The target is a DUF3211 domain-containing protein from Metallosphaera.

Target sequence: MILELSVGTSHDVESLRIILSDPYFVLPAIFPSIKELKILGGSFQGYANYLGIEHEVSGNIYISKNEVTYPFTLSKGKNLGAGKLTFYLTPGRVLIRLEYEGWMERLAGGLLRGWVKKFSNDLEEKVRMERIKRKI

Starting antibody Fv, numbered sequentially along each chain: VH: EVQLVQSGAEVKKPGESLKISCKGSGYTFTSYLIGWVRQMPGKGLEWMGIIDLSNSKTRYSPSFQGQVTISADKSISTAYLQWSSLKASDTAMYYCARGDDSSDYGVEFDYWGQGTLVTVSS VL: QSVLTQPPSVSGAPGQRVTISCTGSSSKFNEFLFVHWYQQLPGTAPKLLIYGNDERPSGVPDRFSGSKSGTSASLAITGLQSEDEADYYCQSIGNSGTILVFGGGTKLTVL

Here is the predicted structure of the unmutated complex.
Amino acid sequence: MILELSVGTSHDVESLRIILSDPYFVLPAIFPSIKELKILGGSFQGYANYLGIEHEVSGNIYISKNEVTYPFTLSKGKNLGAGKLTFYLTPGRVLIRLEYEGWMERLAGGLLRGWVKKFSNDLEEKVRMERIKRKI
Amino acid sequence: EVQLVQSGAEVKKPGESLKISCKGSGYTFTSYLIGWVRQMPGKGLEWMGIIDLSNSKTRYSPSFQGQVTISADKSISTAYLQWSSLKASDTAMYYCARGDDSSDYGVEFDYWGQGTLVTVSS
Amino acid sequence: QSVLTQPPSVSGAPGQRVTISCTGSSSKFNEFLFVHWYQQLPGTAPKLLIYGNDERPSGVPDRFSGSKSGTSASLAITGLQSEDEADYYCQSIGNSGTILVFGGGTKLTVL
Repeated sequence: MILELSVGTSHDVESLRIILSDPYFVLPAIFPSIKELKILGGSFQGYANYLGIEHEVSGNIYISKNEVTYPFTLSKGKNLGAGKLTFYLTPGRVLIRLEYEGWMERLAGGLLRGWVKKFSNDLEEKVRMERIKRKI
Repeated sequence: EVQLVQSGAEVKKPGESLKISCKGSGYTFTSYLIGWVRQMPGKGLEWMGIIDLSNSKTRYSPSFQGQVTISADKSISTAYLQWSSLKASDTAMYYCARGDDSSDYGVEFDYWGQGTLVTVSS
Repeated sequence: QSVLTQPPSVSGAPGQRVTISCTGSSSKFNEFLFVHWYQQLPGTAPKLLIYGNDERPSGVPDRFSGSKSGTSASLAITGLQSEDEADYYCQSIGNSGTILVFGGGTKLTVL
């Protein structure tokens, strides 16, 4: 499953890179039920829930000048799903790309599409509020 | 043959406790979900909650959170629905149903128990 | 109001085609999610009829079919038979991913 969304923005690339590289900002929007989120170096781990089906979410955060990438794995026992959320940053625009395959691909894909779409619609205001909090 | 067999009908008074059961057979019980569904007389289906038998985690509908307890005994392939204090408004048919945690389409209930009629009257 | 809305009743004569709609609220239903259908014959437990919008479980006749476009799903029954008289429920998962939702149900009467 692949989803691409283009979002216009008034925020500069550097501010976007700083905020979108923060897993505490991004991951709750992509995994609304996420809990026990822990960050260790460039890695993250937490737990999320699809209708009582608790699973682990883990992955890494890769940051470059114009790109922030969150490769992640969903796991429940031997069931594995692999995904990647990428933000491509250019002046005036953020391109959001979501990829997912594996465990519960159609259900998880549908939920992730809906959540990423909501995040994209809210992005301008959420970044504005976060910049105020961080004084950037 | 996949079967879900529920405990028999119950006649209770308000304030009494009750625990009804749903026994699965013909499949690996701990590899599936069990959902509980209420149907009030002459009304539609209402999802009450589910239990993931692989880890015993539960999820309740907001309407039923704190009203009932869903549990299981994996050693006898049985799920339970329990009230600490019944109300007359709990009079309904209660179904258990099996869901697959590896379904690509979300949780559909592919096999259902026969139902347990609970009547609560003074 | 309900996340999934069904008409309270539909009717048809034997041999005819009927459809039952299931419409999701645009604010409460994720259009990328799947709809399942259940048949409940009088005095019996529900039975899975259609899953994943349009898939039939083994043993369900091909005169039962499902479809979905956006937030609207439809169950179609062709070659209507008297034994099809039942209540029909659609079901999905809410857009939060944390709740399961049934439609209000549709009573099908065979004339």

Every structure and every change in binding described here is computed rather than measured.

## Candidate 1

Q: How would you describe the impact of S to R at heavy-chain position 103 with F to S at light-chain position 32?

A: Strongly negative, by prediction, so the start remains the current lead. Light-chain F32 rests against target helix residues G110, R113 and G114, while heavy-chain S103 only grazes target M104. The candidate has no reliable pose. Serine probably cannot cover the helix as the ring does, though the arginine may also contribute.

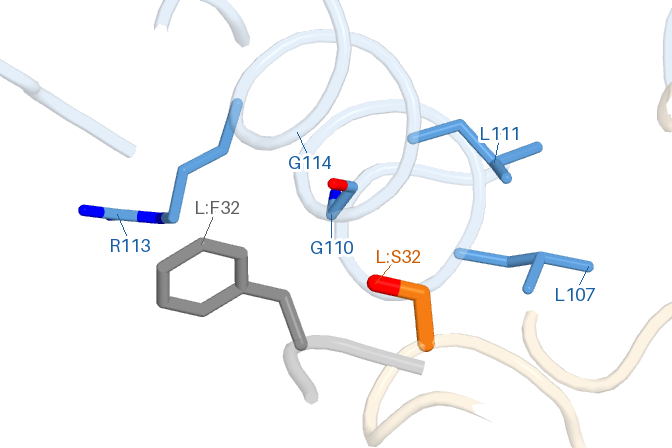
Light-chain F to S at position 32 near target G110, R113 and G114, with the old side chain gray, the new one orange and target residues blue. The close-ups each come from a single predicted structure, whose polar contacts are dashed; the text follows the consensus of the predictions, so the two can differ.

## Candidate 2

Q: Is there cause for concern with D to G at heavy-chain position 104 and Y to L at 105?

A: Yes, binding is predicted to worsen greatly. Both original residues lean on target R106, and the backbone of heavy-chain D104 hydrogen-bonds to those of target R106 and L107. The new arrangement is uncertain, but glycine may loosen the loop, and leucine lacks an aromatic face for the arginine.

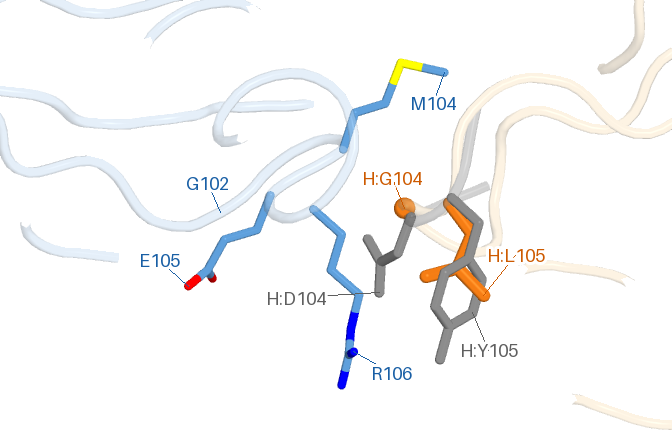
Heavy-chain D to G at position 104 and Y to L at 105, laid onto the earlier pose near target M104, E105 and R106.

## Candidate 3

Q: Consider F to D at light-chain position 32 and I to G at 99. Do they raise, lower or preserve binding?

A: They lower predicted binding. Light-chain I99 only brushes target L51, whereas light-chain F32 covers the target helix around G110 and G114. A short, charged aspartate seems a poor substitute there, although no dependable pose emerges.

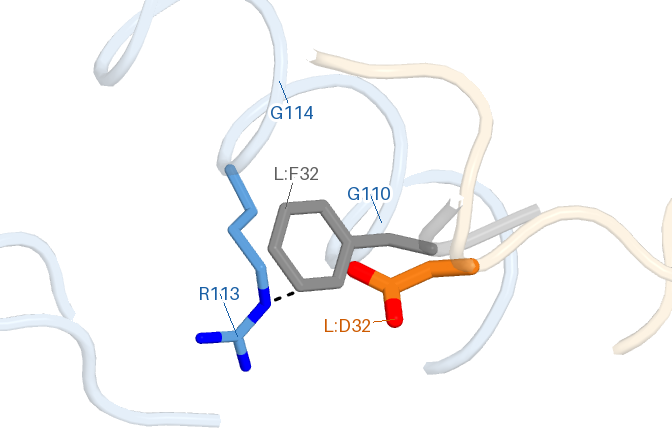
Light-chain F to D at position 32, with target G110, R113 and G114.

## Candidate 4

Q: With E to D at light-chain position 31 and L to H at 33, is binding tighter or looser than in the current lead?

A: Much looser, as modelled. Light-chain E31 forms a salt bridge with target K117, and light-chain L33 sits against target G110 and L111. The new contacts are unresolved, but aspartate may fall short of the lysine, and polar histidine may suit the nonpolar patch less well.

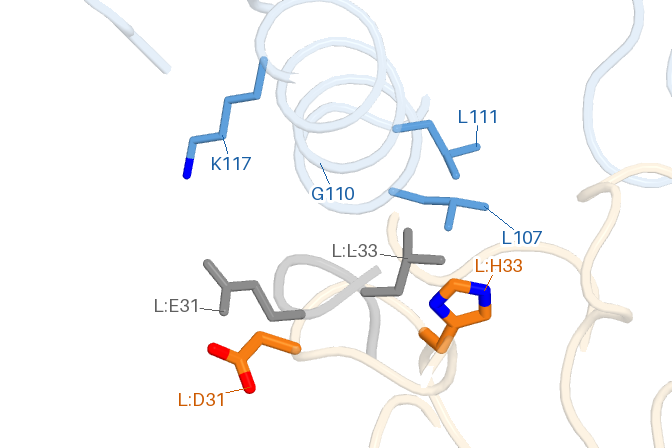
Light-chain E to D at position 31 and L to H at 33, with target G110, L111 and K117.

## Candidate 5

Q: What happens to binding with D to G at heavy-chain position 104 and F to D at light-chain position 32?

A: It is predicted to fall sharply, and the start is still the current lead. The mutations alter the residues holding target R106 and L107 and covering target G110, R113 and G114. The antibody cannot be placed confidently, and either mutation could be responsible.

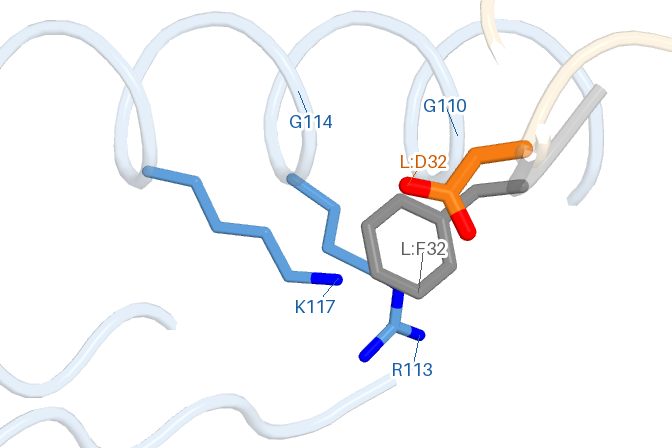
Light-chain F to D at position 32, with target G110, R113, G114 and K117.

## Candidate 6

Q: How would you describe the impact of D to P at heavy-chain position 101 with G to D at light-chain position 94?

A: Strongly positive, by prediction, and this becomes the current lead. Proline keeps the contact with target I53 and the backbone hydrogen bond to target W103, but gives up a salt bridge to target K76. Light-chain position 94 only skims target L111 before and after, and light-chain N30 and L33 lose contact with target G110. The contacts do not explain the gain. Proline may stiffen the loop, but neither mutation is tested alone.

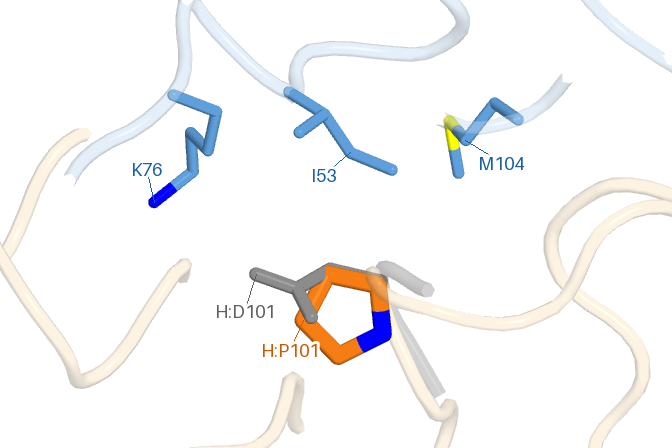
Heavy-chain D to P at position 101, with target I53, K76 and M104.

## Candidate 7

Q: Is there cause for concern with S to L at heavy-chain position 103 and S to D at light-chain position 96?

A: No, binding is predicted to improve, and both join the current lead. Heavy-chain position 103 still only grazes target M104, and light-chain D96 brushes target L111 in addition to W115. Heavy-chain W47 loses contact with target L51. These shifts offer no clear explanation.

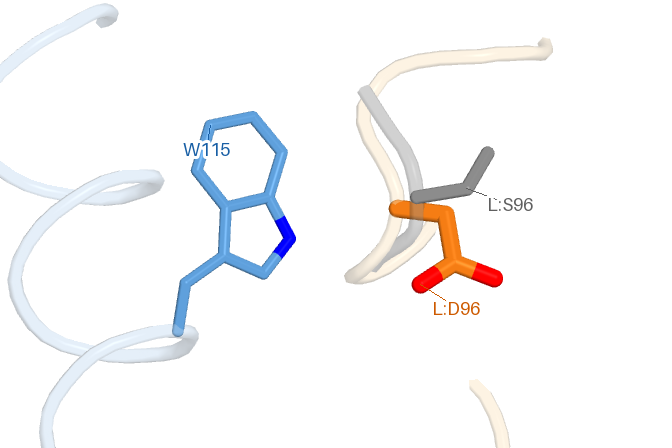
Light-chain S to D at position 96, with target W115.

## Candidate 8

Q: Consider G to D at heavy-chain position 106 and L to R at light-chain position 100. Do they raise, lower or preserve binding?

A: They lower predicted binding greatly. Where glycine skimmed target M104, aspartate meets target L107. Arginine keeps leucine's contact with target L51 and adds a hydrogen bond to its backbone. Despite new contacts elsewhere, heavy-chain V107 loses target L51 and light-chain I93 loses target L107. Placing charges against these leucines probably costs more than it returns.

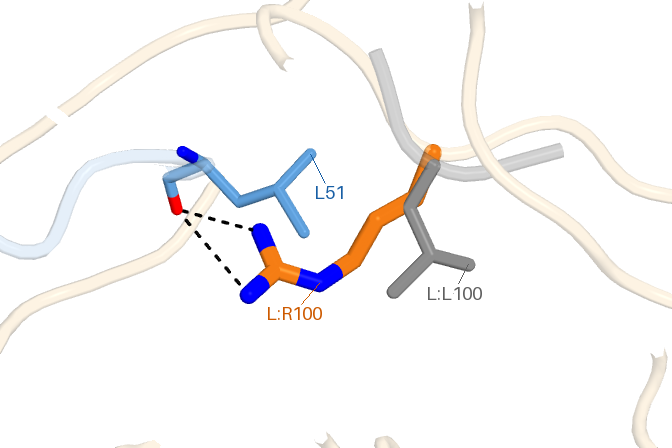
Light-chain L to R at position 100, with target L51.

## Candidate 9

Q: With S to E at heavy-chain position 54 and G to H at light-chain position 97, is binding tighter or looser than in the current lead?

A: Much looser, as computed. Glutamate turns a hydrogen bond with target K76 into a salt bridge. Histidine keeps the backbone bond to target L51 and adds contacts with target Y50, L111 and W115. However, heavy-chain D104 loses its backbone bond to target R106, and light-chain E31 its salt bridge to target K117. The added bulk may shift the antibody.

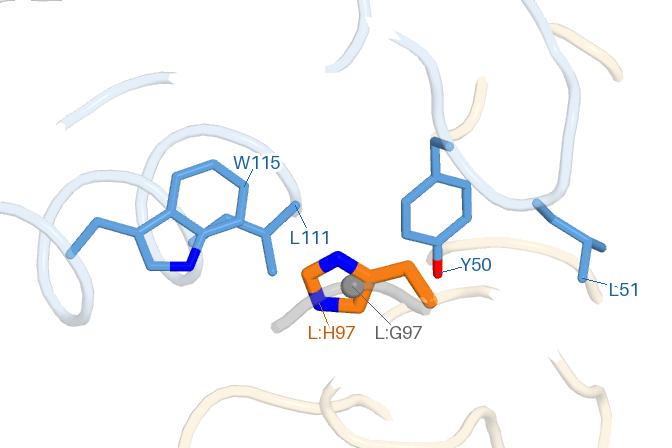
Light-chain G to H at position 97, with target Y50, L51, L111 and W115.

## Candidate 10

Q: What happens to binding with I to Y at light-chain position 93 and D to L at 96?

A: It is expected to drop steeply. In the current lead, light-chain I93 touches target L51, L107 and L111. Tyrosine misses the last, while light-chain position 96 stays peripheral. Heavy-chain V107 and light-chain L100 both lose target L51, suggesting that the ring disturbs this hydrophobic cluster.

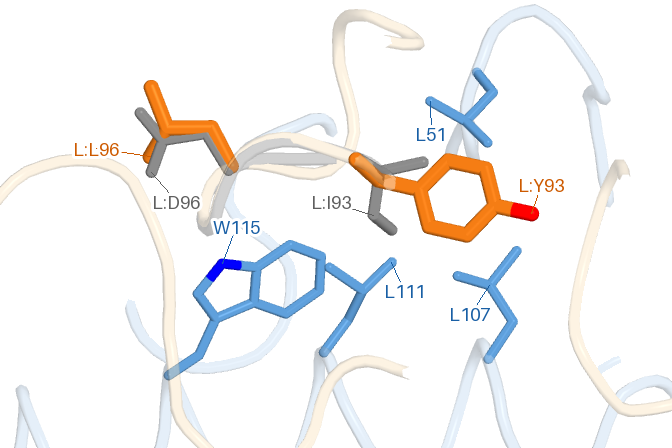
Light-chain I to Y at position 93 and D to L at 96, with target L51, L107, L111 and W115.

## Candidate 11

Q: How would you describe the impact of Y to W at heavy-chain position 105 with L to W at light-chain position 100?

A: Negligible, by prediction, so the current lead stays. The tryptophans keep the respective contacts with target R106 and L51, apparently preserving the aromatic character of one site and the hydrophobic character of the other.

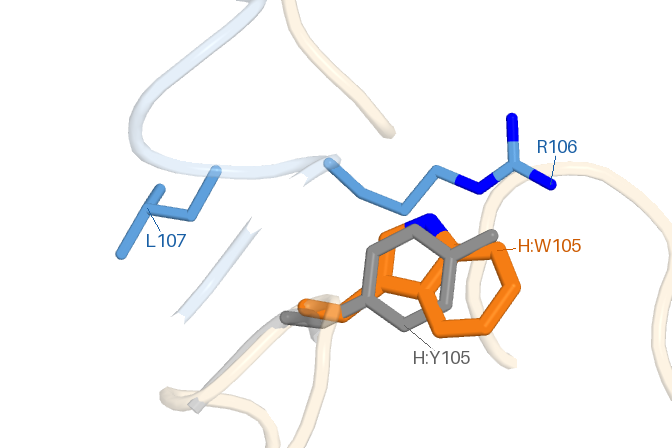
Heavy-chain Y to W at position 105, with target R106 and L107.

## Candidate 12

Q: Is there cause for concern with Y to I at heavy-chain position 105 and F to D at light-chain position 32?

A: Yes, predicted binding is far weaker. One ring lies against target R106, and the other now spans target L3, G110, R113, G114 and K117. Removing both plausibly strips away broad contact surfaces, though there is no trustworthy pose to inspect.

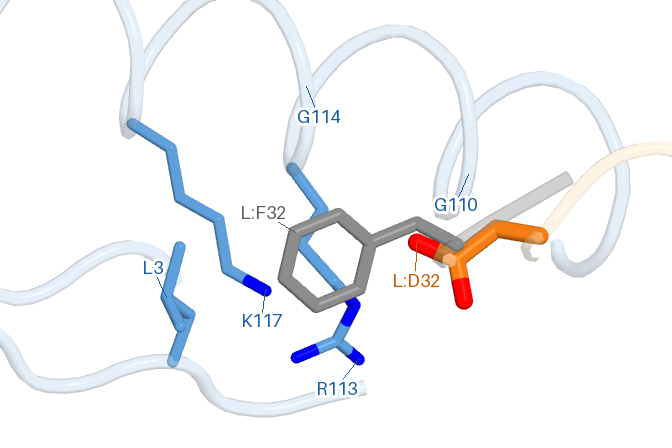
Light-chain F to D at position 32, with target L3, G110, R113, G114 and K117.

## Candidate 13

Q: Consider G to M at heavy-chain position 99 and V to I at 107. Do they raise, lower or preserve binding?

A: They raise predicted binding, and both enter the current lead. Methionine reaches target L51 where glycine had no steady contact, and isoleucine keeps valine's contacts with target L51 and L107. Heavy-chain W47 and P101 regain target L51 and I53 respectively, though light-chain I93 loses target L111. Together the mutations probably fill space around target L51.

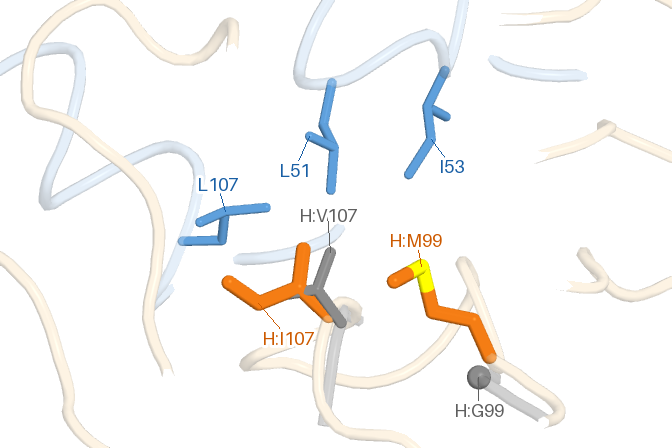
Heavy-chain G to M at position 99 and V to I at 107, with target L51, I53 and L107.

## Candidate 14

Q: With L to N at heavy-chain position 103 and I to F at 107, is binding tighter or looser than in the current lead?

A: Much looser, by prediction. Asparagine, like leucine, hardly touches target M104, and phenylalanine still meets target L51 and L107. But heavy-chain M99 loses target L51 and light-chain I93 loses target L107, so the ring may crowd out its neighbors.

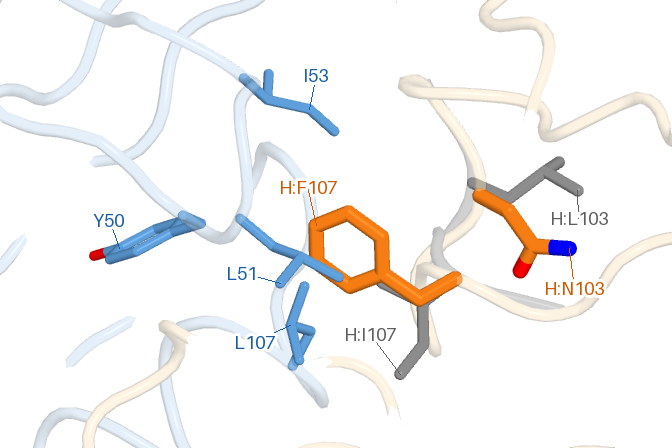
Heavy-chain L to N at position 103 and I to F at 107, with target Y50, L51, I53 and L107.

## Candidate 15

Q: What happens to binding with N to Y at heavy-chain position 55 and F to Y at light-chain position 32?

A: It is predicted to go down. Heavy-chain Y55 presses on target K76, which asparagine only grazed, and light-chain Y32 keeps phenylalanine's contacts. Heavy-chain K57, R59 and P101 lose interactions with target E54, N49 and I53 respectively. That rearrangement may explain the decline, but the added light-chain hydroxyl could also matter.

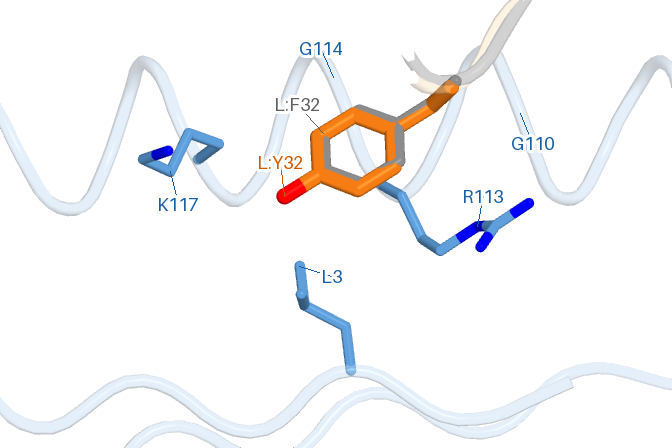
Light-chain F to Y at position 32, with target L3, G110, R113, G114 and K117.

## Candidate 16

Q: How would you describe the impact of M to Y at heavy-chain position 99 with G to W at light-chain position 97?

A: Strongly negative, as modelled. Both original residues engage target L51, methionine by packing and glycine through a backbone hydrogen bond. No convincing pose is found, perhaps because two large rings overfill this region.

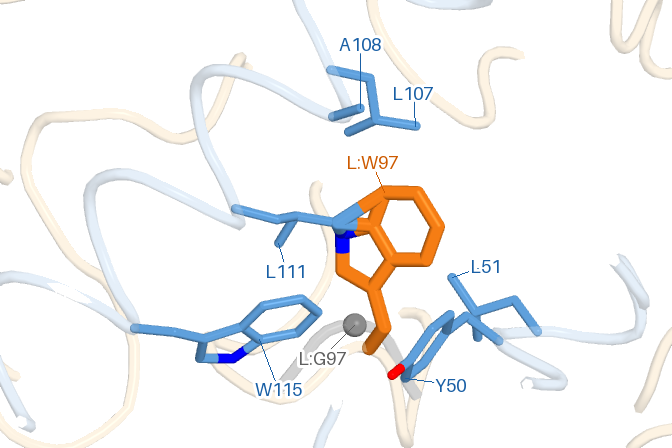
Light-chain G to W at position 97, with target Y50, L51, L111 and W115.

## What this target wants

Candidate 13 ranks best, with predicted binding far better than the start and a confidently modelled interface. It carries the new heavy-chain residues M99, P101, L103 and I107, and light-chain D94 and D96.

Final sequence: VH: EVQLVQSGAEVKKPGESLKISCKGSGYTFTSYLIGWVRQMPGKGLEWMGIIDLSNSKTRYSPSFQGQVTISADKSISTAYLQWSSLKASDTAMYYCARMDPSLDYGIEFDYWGQGTLVTVSS VL: QSVLTQPPSVSGAPGQRVTISCTGSSSKFNEFLFVHWYQQLPGTAPKLLIYGNDERPSGVPDRFSGSKSGTSASLAITGLQSEDEADYYCQSIDNDGTILVFGGGTKLTVL

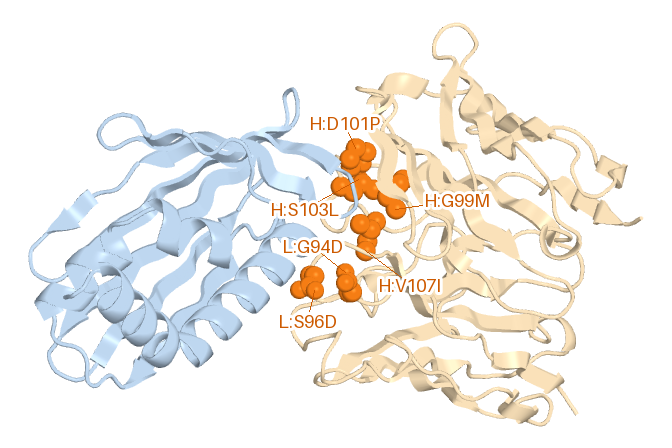
The final complex, with the target pale blue, the binder pale orange and side chains that differ from the start as orange spheres.

The predictions favor a close hydrophobic fit around target L51 and L107, supplied by heavy-chain M99 and I107 and light-chain I93 and L100. Along the target helix, they favor phenylalanine at light-chain 32 over G110 and G114, an aromatic at heavy-chain 105 against R106, and light-chain E31 paired with K117. Heavy-chain P101 and D104 and light-chain N95 and G97 supply backbone hydrogen bonds, while polar heavy-chain D52 and S54 engage target K76.

The predictions argue against charges pressed onto the target leucines, and against rings at heavy-chain 99 and 107 or light-chain 93 and 97, although tryptophan appears tolerated at light-chain 100. Because the mutations come in pairs, each single-position preference remains an inference.